Editing a minibinder against the ribonuclease P protein

The surface this binder covers combines a helix bearing aromatic and charged side chains, several largely nonpolar strand positions, and a loop rich in basic and polar residues. It belongs to the protein component of ribonuclease P from Gammaproteobacteria. All structures and outcomes here come from computation, not experiment.

Target sequence: MERPVPGQGYGFPRSHRLVSPVEFRSVFEEAFRSSDSWLTVLARPNDRAHARLGLALSRKQIRKAVDRNRIKRLVRESFRCRQAELGAFDYVVMARTPATAVNSAVLRRALEKHWLRLTRRCSDSSSP

Starting binder sequence: MDDYDEFLDEIDELFPGDDEALREVRELVESLRGRSDLFEEAVRSFRALVRILRASGFSQEEIYAQADEFLELFLEESR

Computed backbone of the complex, before any changes:
């Protein structure tokens, strides 16, 4: 069995990003949610062949660009590595200020638990 | 009139006593005057965002910050 192909051709292309306000609104209106004191992750089924990711990090809450960029990179890397497992869902990730003070390994593990919870719930809700 | 005033009243209930936050949101909403389809989208999105952030345990300051950033996105889209 061939392993998933990592990397450049399957990275984080524009088609895998939520960009417009309408795309974000559709997730906000009806989504499964997984939250802790650092992160909130939303998931809504889409009608595409792959997952998409949107990041909603407030500049007023997380004022330092270095903090926002660290969180963005961590989320994008985790999303990229898990694309095949995330299904056809639109995801939105929001971070709260305490996320800036937690080390990246702990934050990454928290995010991966959110992915797992959401993919299980979305699968369960689509069965009869 | 009016739909904008109703929305601003709703915002007043969410952020009581925070005149600066209200001024910023009022300016953003006013920039959507005359653009009724975009305004309606912004209102729906704002309501959906506030609802899900409250369910997530966000404070009023956090909700304001997210909502303000999101409304600015509507302004950028309209350019």
């Amino acid at each position: 069995m061939e392993r998933p192909v990592p990397g450049q051709g399957y990275g984080f292309p524009r088609s895998h990003r939520l960009v417009s306000p309408v795309e974000f609104r559709s997730v906000f209106e009806e989504a499964f949610r997984s939250s802790d004191s650092w992160l909130t992750v939303l998931a809504r089924p889409n009608d595409r062949a792959h997952a998409r990711l949107g990041l909603a990090l407030s500049r007023k809450q997380i004022r330092k660009a270095v903090d926002r960029n660290r969180i963005k990179r961590l989320v994008r890397e985790s999303f990229r590595c898990r694309q095949a497992e995330l299904g056809a869902f639109d995801y939105v990730v929001m971070a709260r200020t305490p996320a800036t003070a937690v080390n990246s390994a702990v934050l990454r593990r928290a995010l991966e638990k959110h992915w797992l919870r959401l993919t299980r719930r979305c699968s369960d809700s689509s069965s009869p | 009139m009016d739909d904008y005033d109703e929305f601003l009243d709703e915002i007043d209930e969410l952020f009581p006593g925070d005149d600066e936050a209200l001024r910023e949101v009022r300016e953003l909403v006013e920039s959507l005057r005359g653009r009724s389809d975009l305004f309606e989208e912004a209102v729906r999105s704002f309501r959906a965002l506030v609802r899900i952030l409250r369910a997530s345990g966000f404070s009023q300051e956090e909700i304001y910050a997210q909502a303000d950033e999101f409304l600015e996105l509507f302004l950028e889209e309209s350019r």

The 79-residue binder meets the target mainly through its third and fourth helices and the loop between them. Each mutant is made from the running best, initially the starting design, and compared with it. Edits are always in the binder.

Does Glu69 to Ala, in helix 4, disrupt association with the target?

Result: Yes, predicted association is weakened. Glu69 forms a salt bridge with target Arg59, whereas alanine only rests against target Ser58. Binder Gln66 also loses its hydrogen bond to the backbone of target Ala56. Alanine may be too small to engage this loop well, and the edit is dropped.

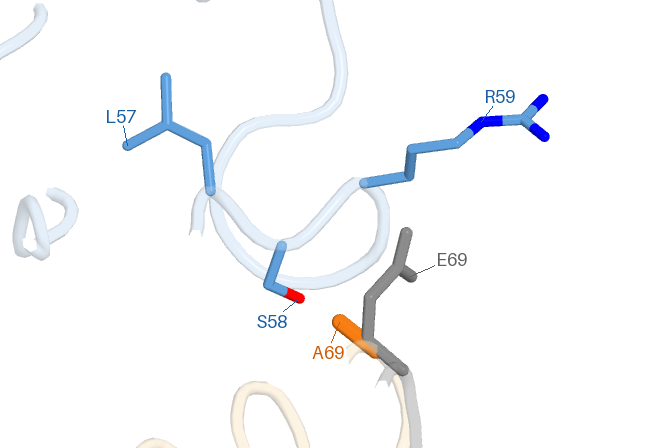
Glu69 to Ala near target Ser58 and Arg59, with the old side chain gray, the new one orange and target residues blue. Here and below, any dashes link polar atoms that lie close in one sampled model; the text follows the consensus of the predictions, so the two can differ.

Do Leu53 to Ile, in helix 3, and Glu69 to Gln improve binding, or are they a liability?

Result: Neither; the pair is predicted to be neutral and is not kept. Isoleucine retains leucine's contact with target Met94. Glutamine gives up the salt bridge but hydrogen-bonds to the target backbone at Met1, Leu57 and Arg59, which may compensate.

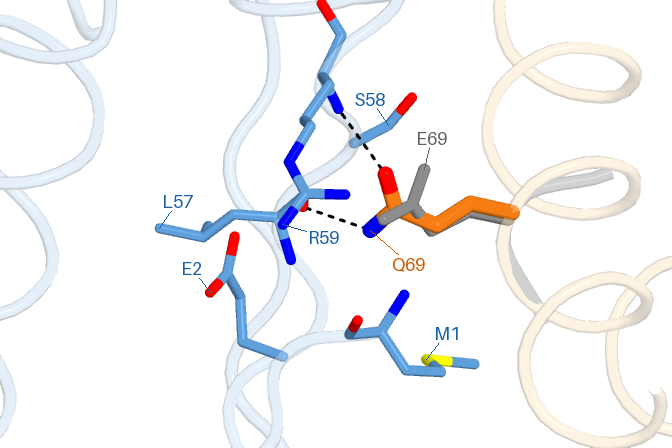
Glu69 to Gln near target Met1, Leu57, Ser58 and Arg59.

What is the verdict on Leu53 to Lys with Ala55 to Leu, both in helix 3: tighter, looser or the same binding?

Result: Looser, by prediction, so neither stays. Lys53 still meets target Met94 but brings a charge to a nonpolar contact. Position 55 loses its backbone hydrogen bond to target Arg33, which leucine only grazes. Either change could be responsible.

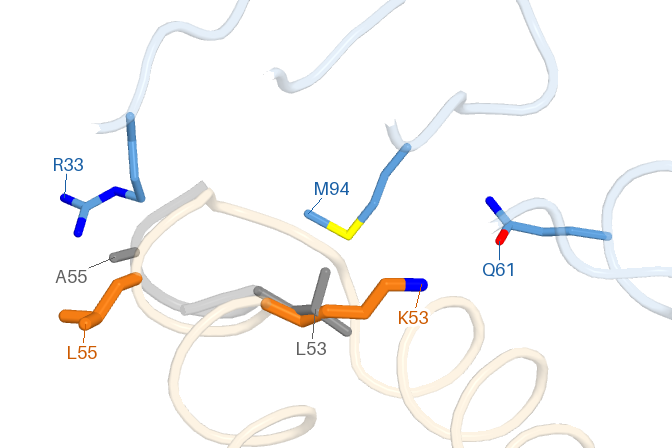
Leu53 to Lys and Ala55 to Leu near target Arg33 and Met94.

Does Glu77 to Lys, in helix 4, disrupt association?

Result: No, computed association is essentially unaffected, and the running best stands. Both side chains lie against target Pro21, suggesting that the sign of the charge matters little here.

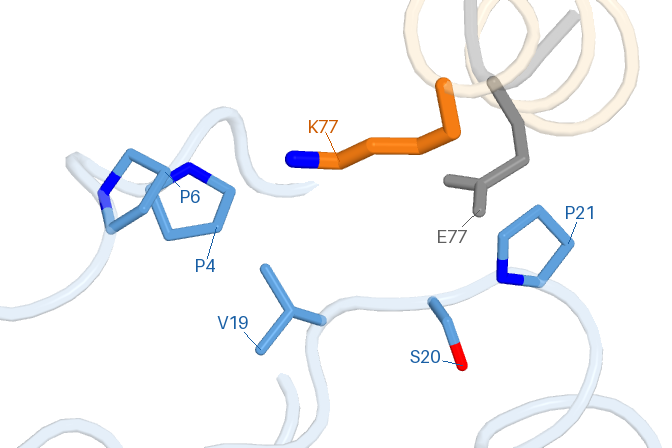
Glu77 to Lys near target Ser20 and Pro21.

Do Gln66 to Lys and Glu69 to Asp, both in helix 4, improve binding, or are they a liability?

Result: They are a large predicted liability and are discarded. No reliable binding arrangement emerges, so new contacts cannot be read. Lysine may forfeit Gln66's hydrogen bond to the target backbone while adding positive charge near a basic loop, and aspartate may fall short of target Arg59.

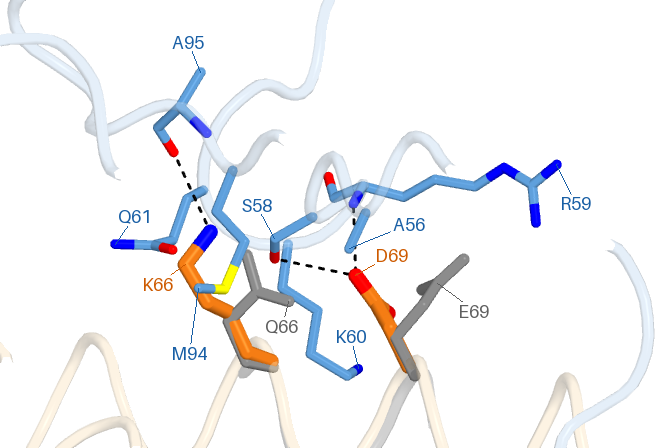
Gln66 to Lys and Glu69 to Asp near target Ala56, Arg59 and Lys60.

Is binding tighter, looser or the same with Glu62 to Asn, in helix 4, and Glu69 to Gln?

Result: Much looser, as modelled, and the pair is rejected. The binder cannot be placed with confidence. Glu62 normally touches target Gln61 and forms a salt bridge with target Arg96. Since Gln69 is tolerated in an earlier mutant, losing Glu62 is the likelier cause, though it is not tested alone.

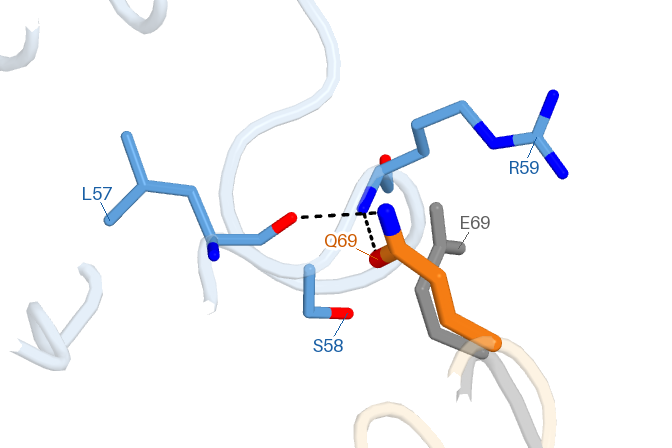
Glu69 to Gln near target Leu57, Ser58 and Arg59.

Do Arg44 to Asn, in helix 3, and Phe58 to Leu, in the connecting loop, disrupt association?

Result: Yes, predicted association is severely disrupted, with no dependable complex, and neither edit stays. Asparagine cannot reproduce Arg44's salt bridge to target Glu29, and leucine offers less surface than the ring that lies against target Thr40 and Arg96. Their effects cannot be separated.

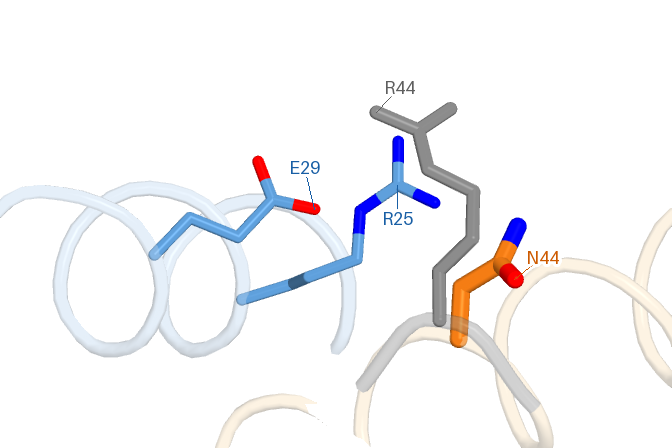
Arg44 to Asn near target Arg25 and Glu29.

Do Phe58 to Tyr and Glu69 to Ile improve binding, or are they a liability?

Result: Neither; expected binding is about the same, and the running best stands. Tyrosine keeps the contact with target Arg96 and hydrogen-bonds to target Thr40. Isoleucine trades the salt bridge for packing along target Ala56, Leu57 and Ser58, while binder Asp68 loses its bridge to target Lys60. Gains and losses may cancel.

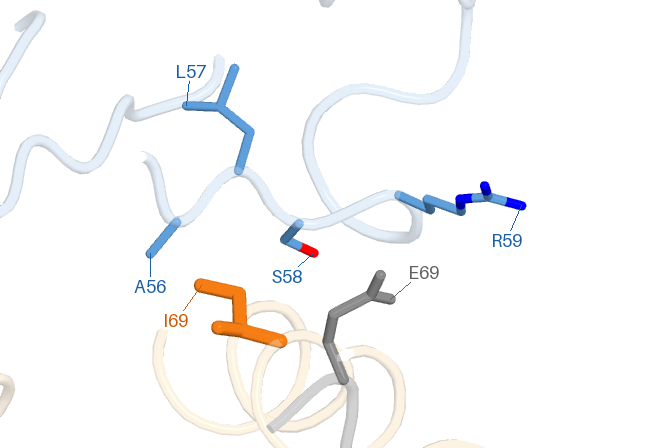
Glu69 to Ile near target Ala56, Leu57, Ser58 and Arg59.

What is the verdict on Ile52 to Tyr, in helix 3: tighter, looser or the same?

Result: Far looser, by prediction, so isoleucine stays. Ile52 nestles against target Leu42, whereas the mutant has no trustworthy placement. A long ring with a polar tip probably does not fit this nonpolar spot.

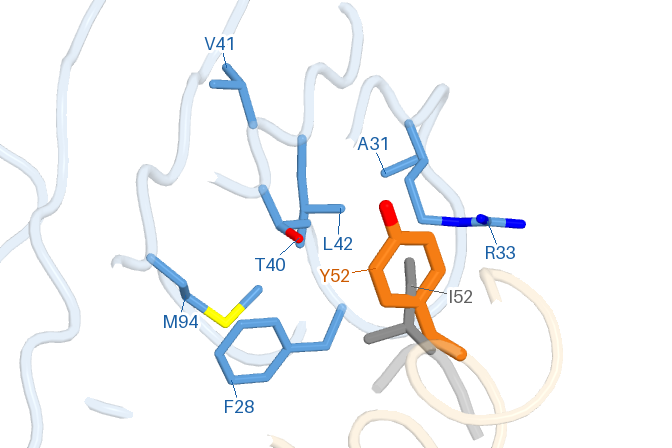
Ile52 to Tyr, overlaid on the earlier design's pose, near target Phe28, Arg33 and Leu42.

Do Glu41 to Ser and Arg44 to Met, both in helix 3, disrupt association?

Result: Yes, modelled association weakens, and both are dropped. Serine loses Glu41's salt bridge to target Arg25. Methionine still lies against that arginine and removes a close approach of like charges, but sacrifices the bridge to target Glu29. The bridges together seem to outweigh that repulsion.

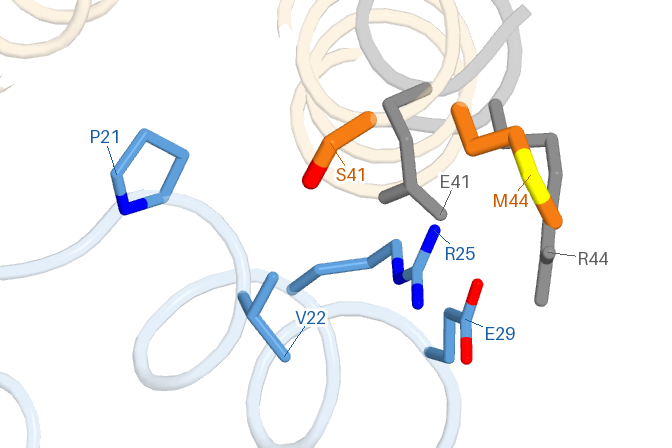
Glu41 to Ser and Arg44 to Met near target Arg25 and Glu29.

Does Ser45 to Gln, in helix 3, improve binding, or is it a liability?

Result: It is a major predicted liability, and serine is retained. Ser45 sits against target Arg25, and with glutamine the binder's position becomes uncertain. The helices may approach too closely here for a longer side chain.

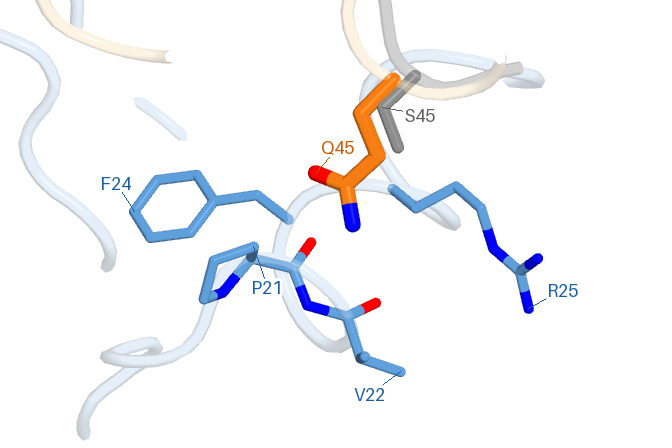
Ser45 to Gln near target Pro21, Phe24 and Arg25.

Is binding tighter, looser or the same with Ser56 to Gln, at the end of helix 3?

Result: Computed binding is much looser, and the edit is rejected. Serine only brushes target Arg33, Ser35, Thr40 and Arg96, and the mutant yields no convincing complex. These faint contacts do not explain the loss, although crowding is possible.

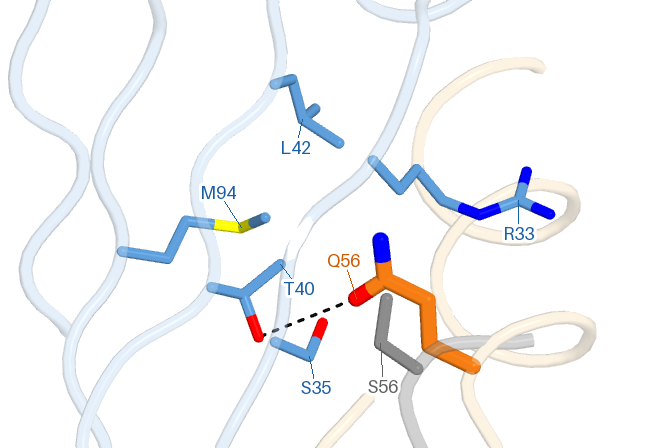
Ser56 to Gln near target Arg33, Ser35 and Thr40.

Do Leu49 to Met, in helix 3, and Leu73 to Ile, in helix 4, disrupt association?

Result: Yes, association is expected to weaken, so both leucines stay. Methionine preserves the contact with target Phe28. Isoleucine keeps target Pro21 but loses target Phe24, and binder Phe70 loses its contact with that proline. Thinner packing on the target helix is a plausible cause.

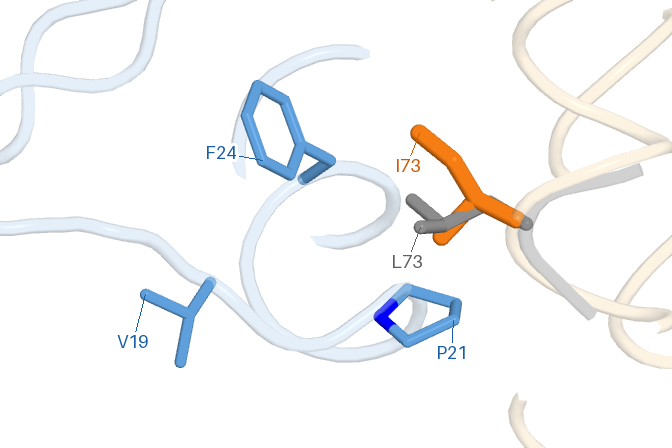
Leu73 to Ile near target Pro21 and Phe24.

Do Phe58 to Trp, in the loop, and Tyr64 to Phe, in helix 4, improve binding, or are they a liability?

Result: They greatly improve predicted binding, and this mutant becomes the running best. Tryptophan keeps the packing against target Thr40 and Arg96, extends it to target Met94 and Ala95, and hydrogen-bonds to the threonine. Binder Leu49 also reaches target Met94. Phe64 loses tyrosine's hydrogen bond and most of its contact with target Lys60. The contacts point to the broader tryptophan ring, but neither edit is tested alone.

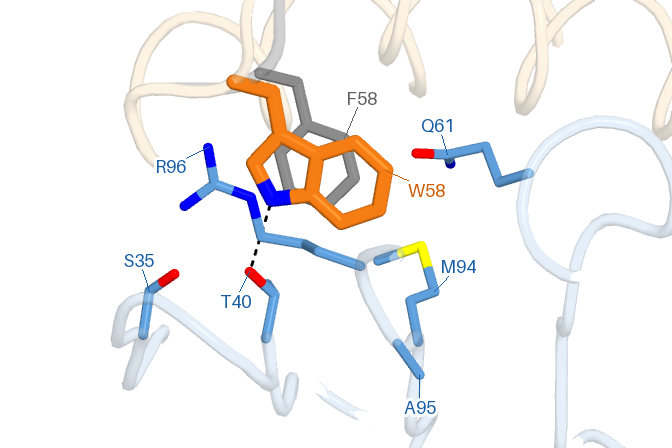
Phe58 to Trp near target Thr40, Met94, Ala95 and Arg96.

What is the verdict on Leu53 to Met with Ser56 to Asp: tighter, looser or the same?

Result: Looser, as modelled, and the pair is dropped. Aspartate gains a salt bridge to target Arg33 and hydrogen bonds to target Ser35 and Thr40. However, binder Trp58 loses its hold on that threonine, and Met53 lacks leucine's steady contact with target Met94. The new polar contacts apparently do not repay these losses.

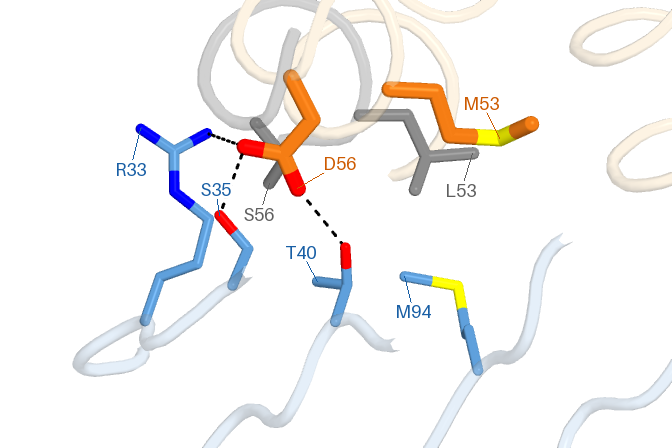
Leu53 to Met and Ser56 to Asp near target Arg33, Ser35, Thr40 and Met94.

Do Asp68 to Tyr and Leu73 to Phe, both in helix 4, disrupt association?

Result: No, predicted association is promoted, and both join the running best. Leu73 by now only skims target Pro21, whereas phenylalanine covers target Ser20, Pro21 and Phe24. Tyr68 finds no steady partner, and the salt bridges from binder positions 68 and 69 to target Lys60 and Arg59 disappear. The added aromatic packing may outweigh them, though the edits are not separated.

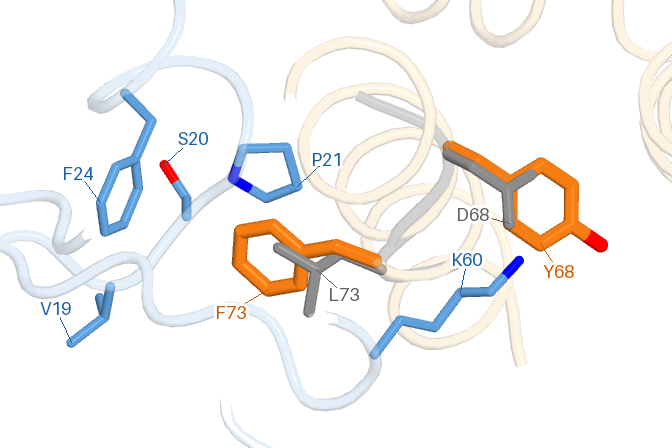
Asp68 to Tyr and Leu73 to Phe near target Ser20, Pro21, Phe24 and Lys60.

Does Glu77 to Tyr improve binding, or is it a liability?

Result: It improves computed binding and is kept. Glutamate contacts target Pro21, while tyrosine spans both that proline and target Ser20. Since lysine here is neutral in effect, the gain probably comes from the ring's flat surface rather than from removing a negative charge.

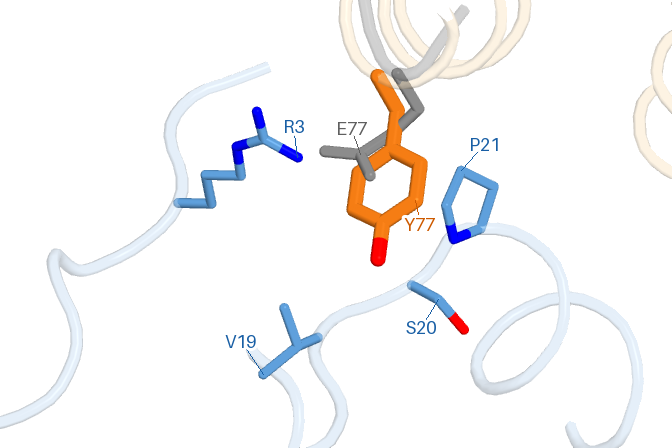
Glu77 to Tyr near target Ser20 and Pro21.

The overall best carries Phe58 to Trp, Tyr64 to Phe, Asp68 to Tyr, Leu73 to Phe and Glu77 to Tyr. Its interface is confidently modelled, with Tyr68 now resting on target Lys60, and its predicted binding is far better than the starting design's.

Final binder sequence: MDDYDEFLDEIDELFPGDDEALREVRELVESLRGRSDLFEEAVRSFRALVRILRASGWSQEEIFAQAYEFLEFFLEYSR

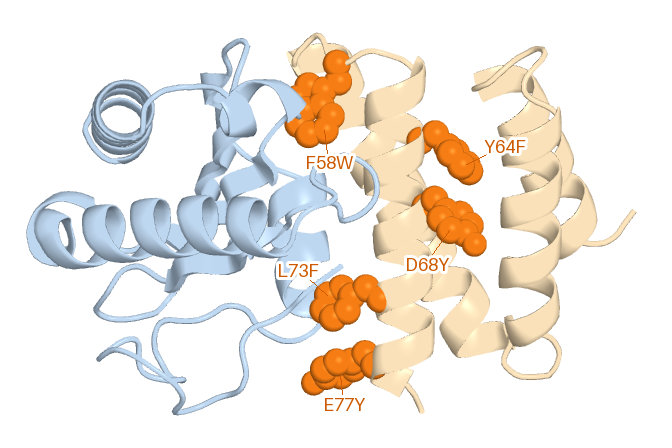
The whole final complex, with the target pale blue, the binder pale orange and side chains that differ from the start as orange spheres.

The predictions favor aromatic coverage of two target patches. Binder Trp58 suits the surface around target Thr40, Met94 and Arg96, while binder Phe70, Phe73, Phe74 and Tyr77 gather around target Pro21. Between them, the aliphatic binder residues Leu49, Ile52 and Leu53 cover target Phe28, Leu42 and Met94.

They also favor keeping binder Glu41, Arg44 and Glu62 opposite target Arg25, Glu29 and Arg96, although that evidence comes from paired edits. Binder position 69 appears able to do without its salt bridge if it engages the target loop in other ways. The changes to avoid are alanine at 69, glutamine in place of the small serines at 45 and 56, tyrosine at 52, and probably any new polar contact that comes at the expense of packing around Trp58.